Student: The target, a putative class-II glutamine amidotransferase from Alphaproteobacteria, has a loop phenylalanine at a site otherwise rich in charged residues. What meets it in this minibinder?

Target sequence: MCRWIAYRGERTSFEHYVTEPEHSLVTQSIRALESTAGTNGDGFGLGWYGDHPEPGLYRETRPAWSDENLRYLCRHLHSHLFFAHVRAATGTAVTRQNCHPFACGRWLFMHNGFVGSWNRLRRKVEAMIPDALYPSRLGTTDSEAVFLAMVGAGIDQDPIGATSRVIRALCQLVNEDGLREHLRFTSALSNGHDLYAFRFAANDRANSLYYREDGDQVIAVSEPYDKEPDWIEVPPDHVLVARASSRAEIVPLFVAGAIELEAERKRSQRVIGGM

Starting binder: MERLTQEMYDYFLAKGIKFLAAVEAGDEKMARSYAMRLVYSFPKEERDQVRALLEQAKTEGLGAFVDFIERKL

This is the structural model for those sequences.
Amino acid sequence: MCRWIAYRGERTSFEHYVTEPEHSLVTQSIRALESTAGTNGDGFGLGWYGDHPEPGLYRETRPAWSDENLRYLCRHLHSHLFFAHVRAATGTAVTRQNCHPFACGRWLFMHNGFVGSWNRLRRKVEAMIPDALYPSRLGTTDSEAVFLAMVGAGIDQDPIGATSRVIRALCQLVNEDGLREHLRFTSALSNGHDLYAFRFAANDRANSLYYREDGDQVIAVSEPYDKEPDWIEVPPDHVLVARASSRAEIVPLFVAGAIELEAERKRSQRVIGGM
Amino acid sequence: MERLTQEMYDYFLAKGIKFLAAVEAGDEKMARSYAMRLVYSFPKEERDQVRALLEQAKTEGLGAFVDFIERKL
């Protein structure tokens, strides 16, 4: 299981979240190693916005807890909006190209989850990437392919709608393959101004998503890194929307889920009359 | 809230039934999950009303909740 943090707020040093605190992202990657059969030691990445419109990226394949250069970078890098991700690879190569976050133009993206039956569906998912964007497919992960499909679906104009359309198409591919599962999509997306965090699963088993808001600061996490009572859970089938100059809000992600439920609606109408 | 599409109505109805099934099964985790999906799909000013309708549904069934979402079609 991957772990990620998305920060938006006053410019701050990355060290406060990535390297220094007892409950930092790096510390969480060590605990995952100590407490599970798997590890979060299959690479890491930073993505941030600064003086240029396109985000900066730093990605490596070694464990975050063993990379002394990460500590130097995090102490000196400051940003108003940044992503950090620690990787637990399952089924794809440990390479820099497969580390999150991914960037395309102004957009920054990271994902905790998977597209089920990836070996069987890979070509069909990649076909959702417009020809003009396909050269941006540098790695082999499902996450990168989904992100580029989202860019092609129009996240510049409608981040929520474009993402919803891609999720709907993925659900249809998984269903057509004869599998009732498996899509898990706990993801963060930003253009340097707005922050979006999505939570979805085709089989009701969505990976967690929480956020915290304090003044202008919004922090979204795949899993909380402390036990403070101010973490707010984002329910499945919803998106956290933190636009610049606005309070963060949780809104429904969907049209796609409602379409899948037509048969259940008909059964439901018959049941409610007897209760 | 905008007027409800048929697709969102179908979603609310299906999740309402799953909510009650989870309550009857004693599955508190899933019951909370379905309830949160329903509640957060409505504007903030309606969320307490939706919570109350779901609590009522535990003993009286979904009728009042269904009436609520039907009025929004």
């Amino acid at each position: 299981m991957c772990r990620w943090i998305a920060y938006r707020g006053e410019r701050t040093s990355f060290e406060h979240y990535v390297t220094e605190p007892e409950h930092s992202l790096v510390t969480q990657s060590i605990r995952a190693l100590e407490s599970t059969a798997g590890t979060n030691g299959d690479g890491f990445g930073l993505g941030w916005y600064g003086d240029h419109p396109e985000p900066g990226l730093y990605r490596e394949t070694r464990p975050a807890w063993s990379d002394e250069n990460l500590r130097y970078l995090c102490r000196h890098l400051h940003s108003h909006l940044f992503f950090a991700h620690v990787r637990a690879a399952t089924g794809t190569a440990v390479t820099r190209q497969n580390c999150h976050p991914f960037a395309c133009g102004r957009w920054l993206f990271m994902h905790n989850g998977f597209v089920g039956s990836w070996n069987r569906l890979r070509r069909k998912v990649e076909a959702m990437i417009p020809d003009a964007l396909y050269p941006s497919r540098l790695g082999t992960t499902d996450s990168e392919a989904v992100f580029l499909a989202m860019v092609g679906a129009g996240i510049d104009q409608d981040p929520i709608g474009a993402t919803s359309r891609v999720i709907r198409a993925l659900c249809q591919l998984v269903n057509e393959d004869g599998l009732r599962e498996h899509l898990r999509f706990t993801s963060a997306l930003s253009n340097g101004h707005d922050l979006y965090a999505f939570r979805f699963a085709a089989n009701d088993r969505a990976n967690s998503l929480y956020y915290r808001e304090d003044g202008d600061q919004v922090i979204a996490v795949s899993e909380p890194y402390d036990k403070e009572p101010d973490w707010i859970e984002v329910p499945p089938d919803h998106v956290l929307v933190a636009r610049a100059s606005s309070r963060a809000e949780i809104v429904p992600l969907f049209v796609a889920g409602a379409i899948e439920l037509e048969a259940e609606r008909k059964r439901s109408q018959r049941v409610i009359g007897g209760m | 809230m905008e007027r409800l599409t048929q697709e969102m109505y179908d979603y609310f109805l299906a999740k309402g039934i799953k909510f009650l099934a989870a309550v009857e099964a004693g599955d508190e985790k899933m019951a909370r999950s379905y309830a949160m999906r329903l509640v957060y799909s409505f504007p903030k000013e309606e969320r307490d009303q939706v919570r109350a309708l779901l609590e009522q549904a535990k003993t009286e069934g979904l009728g009042a909740f269904v009436d609520f979402i039907e009025r929004k079609l």

Tutor: Binder Met8, in helix 1, rests against that residue, Phe254. Helix 2 lies along target Pro235, Pro236 and His238. All structures and outcomes here are model predictions, plausible but untested by experiment.

Student: The first mutant combines E7Y and D10E in helix 1. Binder Glu7 touches target Ala258, and Asp10 forms a salt bridge with target Arg265. What happens?

Tutor: The pair is expected to reduce affinity greatly. No reliable binding position emerges, and the two effects cannot be separated.

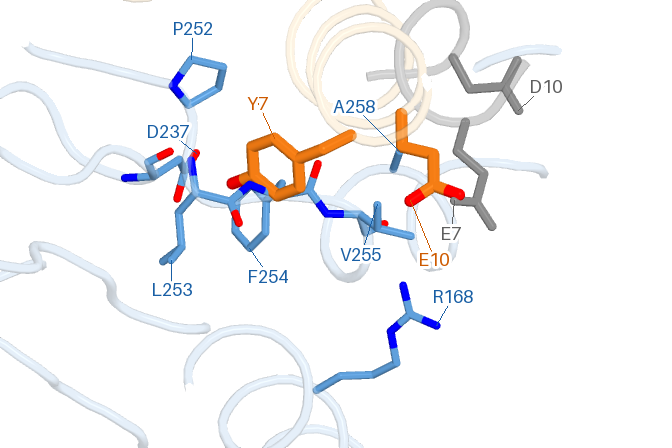
E7Y and D10E overlaid on the earlier pose near Arg168, Phe254 and Ala258, with old side chains gray, new ones orange and target residues blue. These views use one predicted model apiece and draw its polar contacts as dashes; some don't hold up in repeat predictions, and the text doesn't count them.

Student: What about E7I alone, at that Ala258 contact?

Tutor: It ranks far lower, and the model cannot place it with confidence. Isoleucine drops the negative charge and is less suited to a helix, either of which might matter.

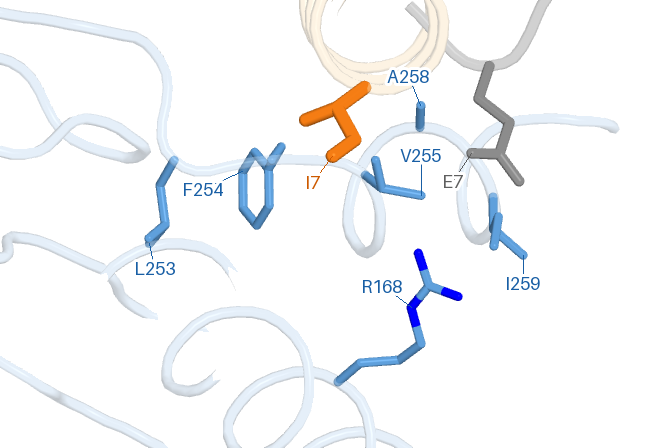
E7I overlaid on the earlier pose near target Arg168, Phe254 and Ala258.

Student: L62E puts a charge in helix 4, where the leucine only grazes target Met275.

Tutor: That is a predicted loss. Glu62 finds no lasting partner, and the binder shifts. Its Ile17 leaves target Ser268, and the hydrogen bond to target His238 passes from Ser41 to the Tyr40 backbone. Perhaps the leucine supports the binder's own fold.

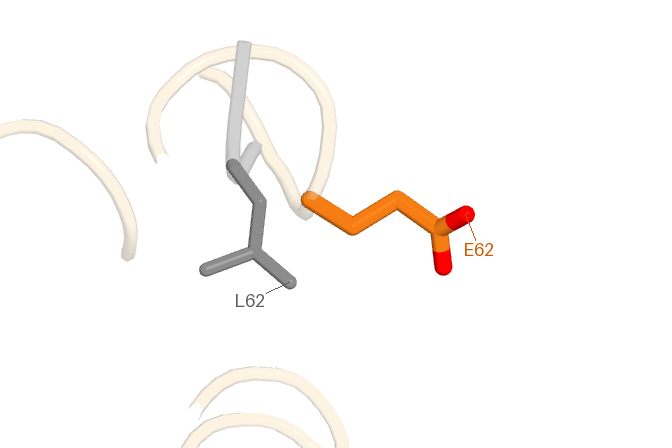
L62E, with the old binder overlaid on the new pose and no target residue near enough to draw.

Student: And E7M, a flexible chain in place of the glutamate beside Ala258?

Tutor: It is strongly disfavored by the calculation, again without a dependable pose. Methionine suits helices, so the missing charge is the likelier common cause, especially with target Arg168 nearby.

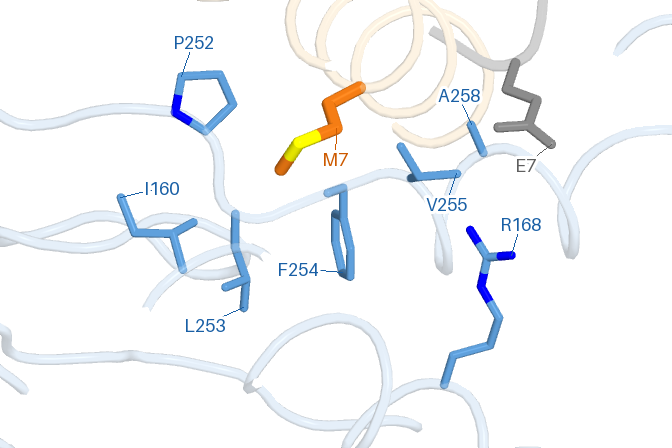
E7M overlaid on the earlier pose near target Arg168, Phe254 and Ala258.

Student: Binder Leu13, in helix 1, lies against target Ser268 and Ile272. How does L13M fare?

Tutor: It ranks about level, so the starting design remains the current lead. Met13 holds no steady contact, and binder Ile17 leaves Ser268 as the pose shifts. New hydrogen bonds, from the Ser41 backbone to target His238 and from Arg47 to the backbone of target Ile250, may compensate.

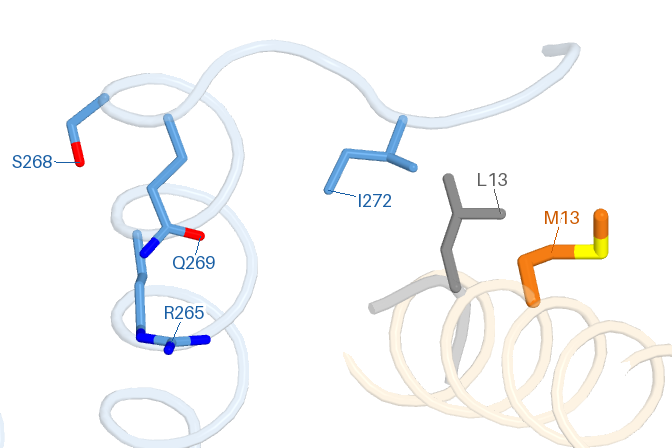
L13M beside target Arg265, Ser268, Gln269 and Ile272.

Student: R37M changes a helix 2 arginine that forms salt bridges with target Asp204 and Asp237 and touches Pro236.

Tutor: It is expected to enhance affinity greatly, and becomes the current lead. Met37 packs against Asp204 and Pro236. Binder Lys15 now pairs with Asp237, Asp27 pairs with target Arg205, and Met30 settles against Asp204. Burying arginine's charge may have cost more than its bridges repaid, whereas methionine covers the proline and leaves the aspartates to other partners.

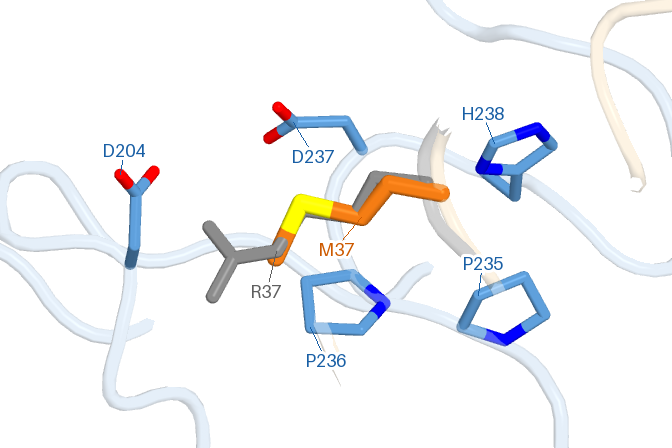
R37M among target Asp204, Pro235, Pro236, Asp237 and His238.

Student: Next, on that lead, come I17E and S41R. Ile17 in helix 1 now has no regular partner, while Ser41 in helix 2 hydrogen-bonds to target His238.

Tutor: The mutant is far inferior by the score and has no trustworthy pose. Arginine may be too large for the serine's space, or glutamate may disturb the binder's packing. Neither is tested alone.

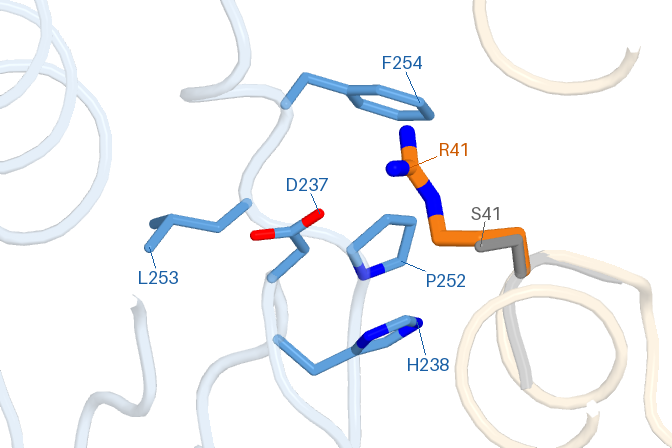
S41R overlaid on the earlier pose near target Asp237, His238 and Phe254.

Student: What of M36R with Y40L, both in helix 2? Met36 touches target Glu233 and Pro235, and Tyr40 covers Pro235, His238 and Ile250.

Tutor: A large predicted loss, with the placement left uncertain. Both residues around Pro235 change, so that nonpolar patch may lose its cover, though this mutant cannot apportion the blame.

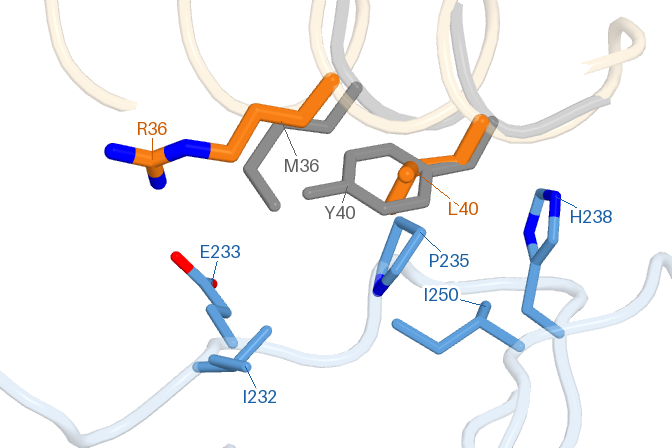
M36R and Y40L overlaid on the earlier pose near target Glu233, Pro235, His238 and Ile250.

Student: Y11F removes a hydroxyl in helix 1. The tyrosine both packs against target Asp237 and hydrogen-bonds to it.

Tutor: This ranks much lower. Phe11 still touches Asp237 and reaches Phe254, and binder Asp10 meets target Leu261, but the hydrogen bond is gone. A covered carboxylate probably needs that donor, and extra packing does not make up for it.

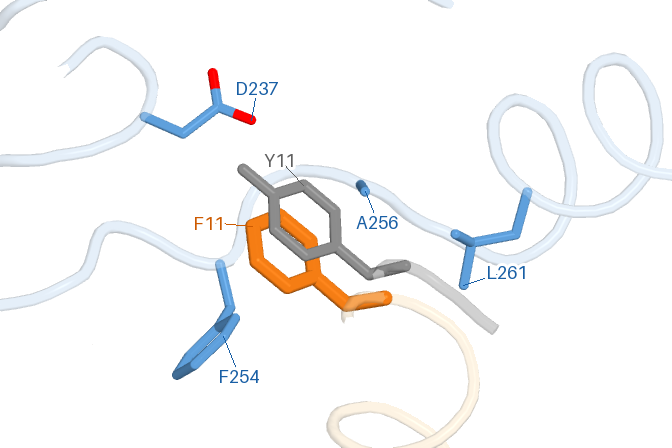
Y11F near target Asp237, Phe254, Ala256 and Leu261.

Student: Now E7Y is paired with A14G. In the current lead, Glu7 just brushes target Ala256, and Ala14, also in helix 1, has no persistent contact.

Tutor: The calculation disfavors it. The binder adopts a different pose, with Tyr7 against target Asp230 and Ile232, while Gly14 makes no steady contact. Glycine could loosen the helix, and the charge at position 7 is missing again, so either may contribute.

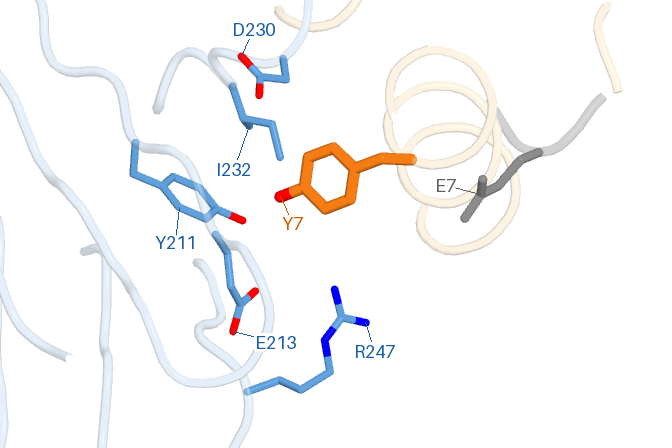
E7Y near target Tyr211, Asp230 and Ile232, with the old binder overlaid on the new pose.

Student: How about M8Q with F12L in helix 1? Met8 lies on target Phe254, and Phe12 has no stable target contact.

Tutor: This is a predicted gain, and both substitutions join R37M in the current lead. Gln8 keeps the Phe254 contact, and Leu12 and Tyr11 now reach that ring too, although Ser41 loses its hydrogen bond to His238. The smaller leucine may let the helix fit around the ring, but the credit belongs to the pair.

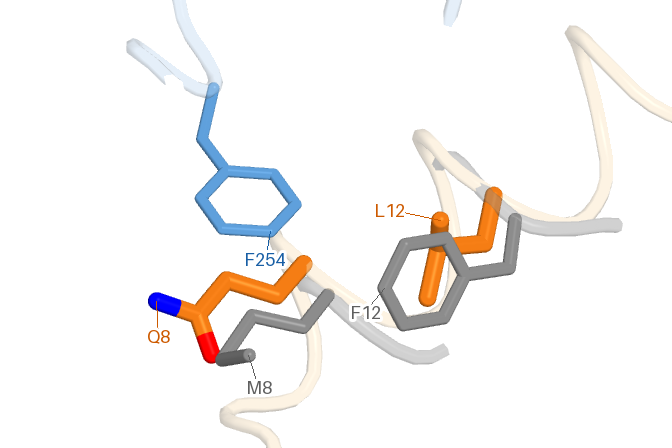
M8Q and F12L beside target Phe254.

Student: Then Q8V with R32K? Gln8 touches Phe254, and Arg32 in helix 2 forms a salt bridge with target Glu233.

Tutor: That mutant is inferior by the score. Val8 still meets the ring, but Lys32 scarcely reaches Glu233. Lysine's shorter reach could be responsible, as could valine's poor fit in a helix.

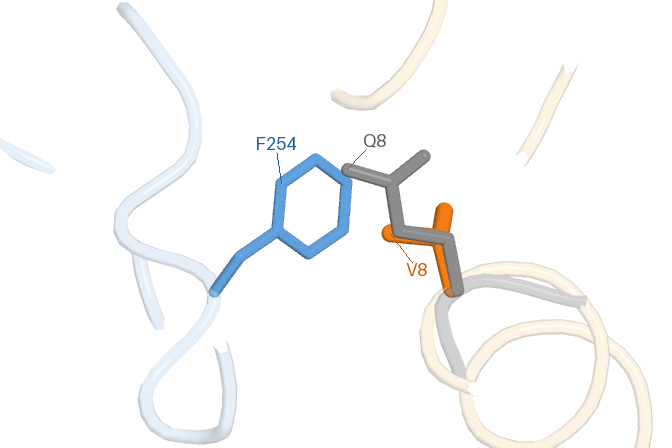
Q8V beside target Phe254, with the old binder overlaid on the new pose.

Student: E2A alters a loop residue near the binder's N-terminus, with no consistent target contact.

Tutor: The ranking is essentially unchanged, and the current lead stays. Ala2 makes no lasting contact either, so this position seems to contribute little.

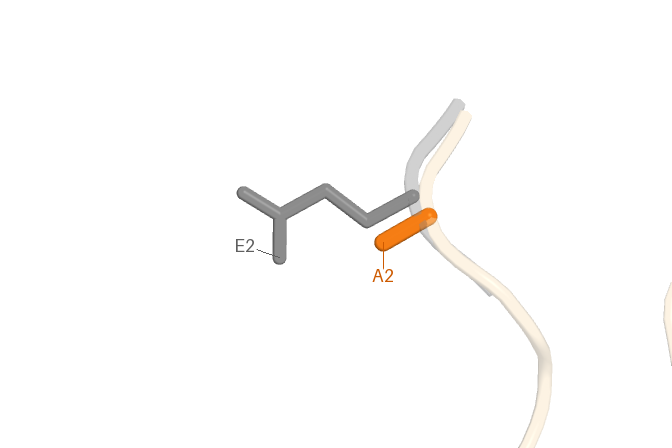
E2A, with no target residue near enough to draw.

Student: What does Y40L do by itself, replacing the ring that spans target Pro235, His238 and Ile250?

Tutor: It is expected to reduce affinity sharply. Leu40 retains only Pro235. Binder Met37 picks up His238, but Asp27 loses its bridge to target Arg205, and Met30 leaves Asp204 and Arg205. The broad ring apparently seats the helix in a way leucine cannot, which could also explain the M36R and Y40L result.

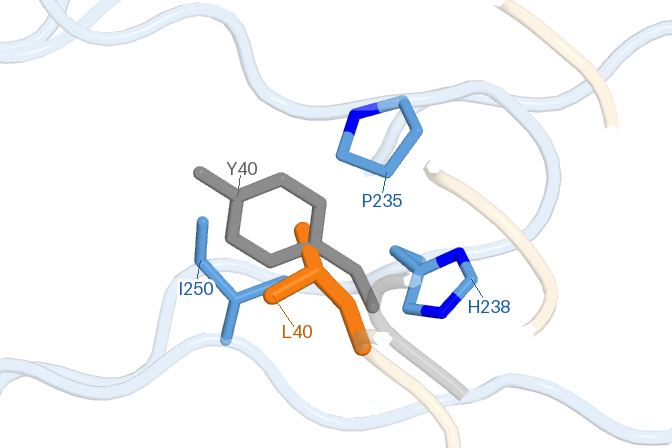
Y40L facing target Pro235, His238 and Ile250.

Student: And Q8I, where the glutamine rests on Phe254?

Tutor: It ranks lower. Ile8 still packs against the ring, so the contacts do not explain the drop. Isoleucine and valine both branch next to the backbone, unlike methionine and glutamine, which suggests an unbranched chain fits this helical position better.

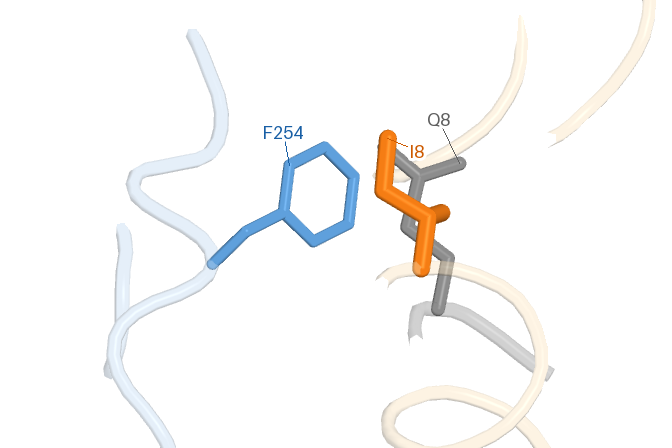
Q8I beside target Phe254.

Student: Which design is best overall?

Tutor: The one carrying M8Q, F12L and R37M. It ranks far above the start, and its interface is predicted with confidence.

Final binder: MERLTQEQYDYLLAKGIKFLAAVEAGDEKMARSYAMMLVYSFPKEERDQVRALLEQAKTEGLGAFVDFIERKL

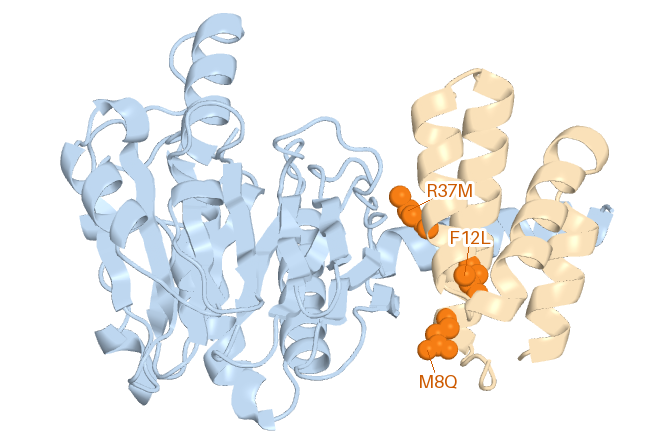
The final complex, with the target pale blue, the binder pale orange and side chains that differ from the start as orange spheres.

Student: So what does this target want from a binder?

Tutor: The predictions favor methionine over arginine at binder position 37, against target Asp204 and Pro236, and a broad ring at 40, across Pro235, His238 and Ile250. They favor tyrosine at 11, donating a hydrogen bond to Asp237, with Gln8 and Leu12 together around Phe254.

They also favor keeping Glu7, which pairs with target Arg168 in the final model. Other salt bridges join binder Asp10 to Arg265, Lys15 to Asp204 and Asp237, Lys18 to Asp204 and Glu260, Asp27 to Arg205, and Arg32 to Glu233, though none of these is tested alone.

By the same predictions, avoid nonpolar replacements at 7, early branching at 8, losing the hydroxyl at 11, leucine at 40 and glutamate at 62.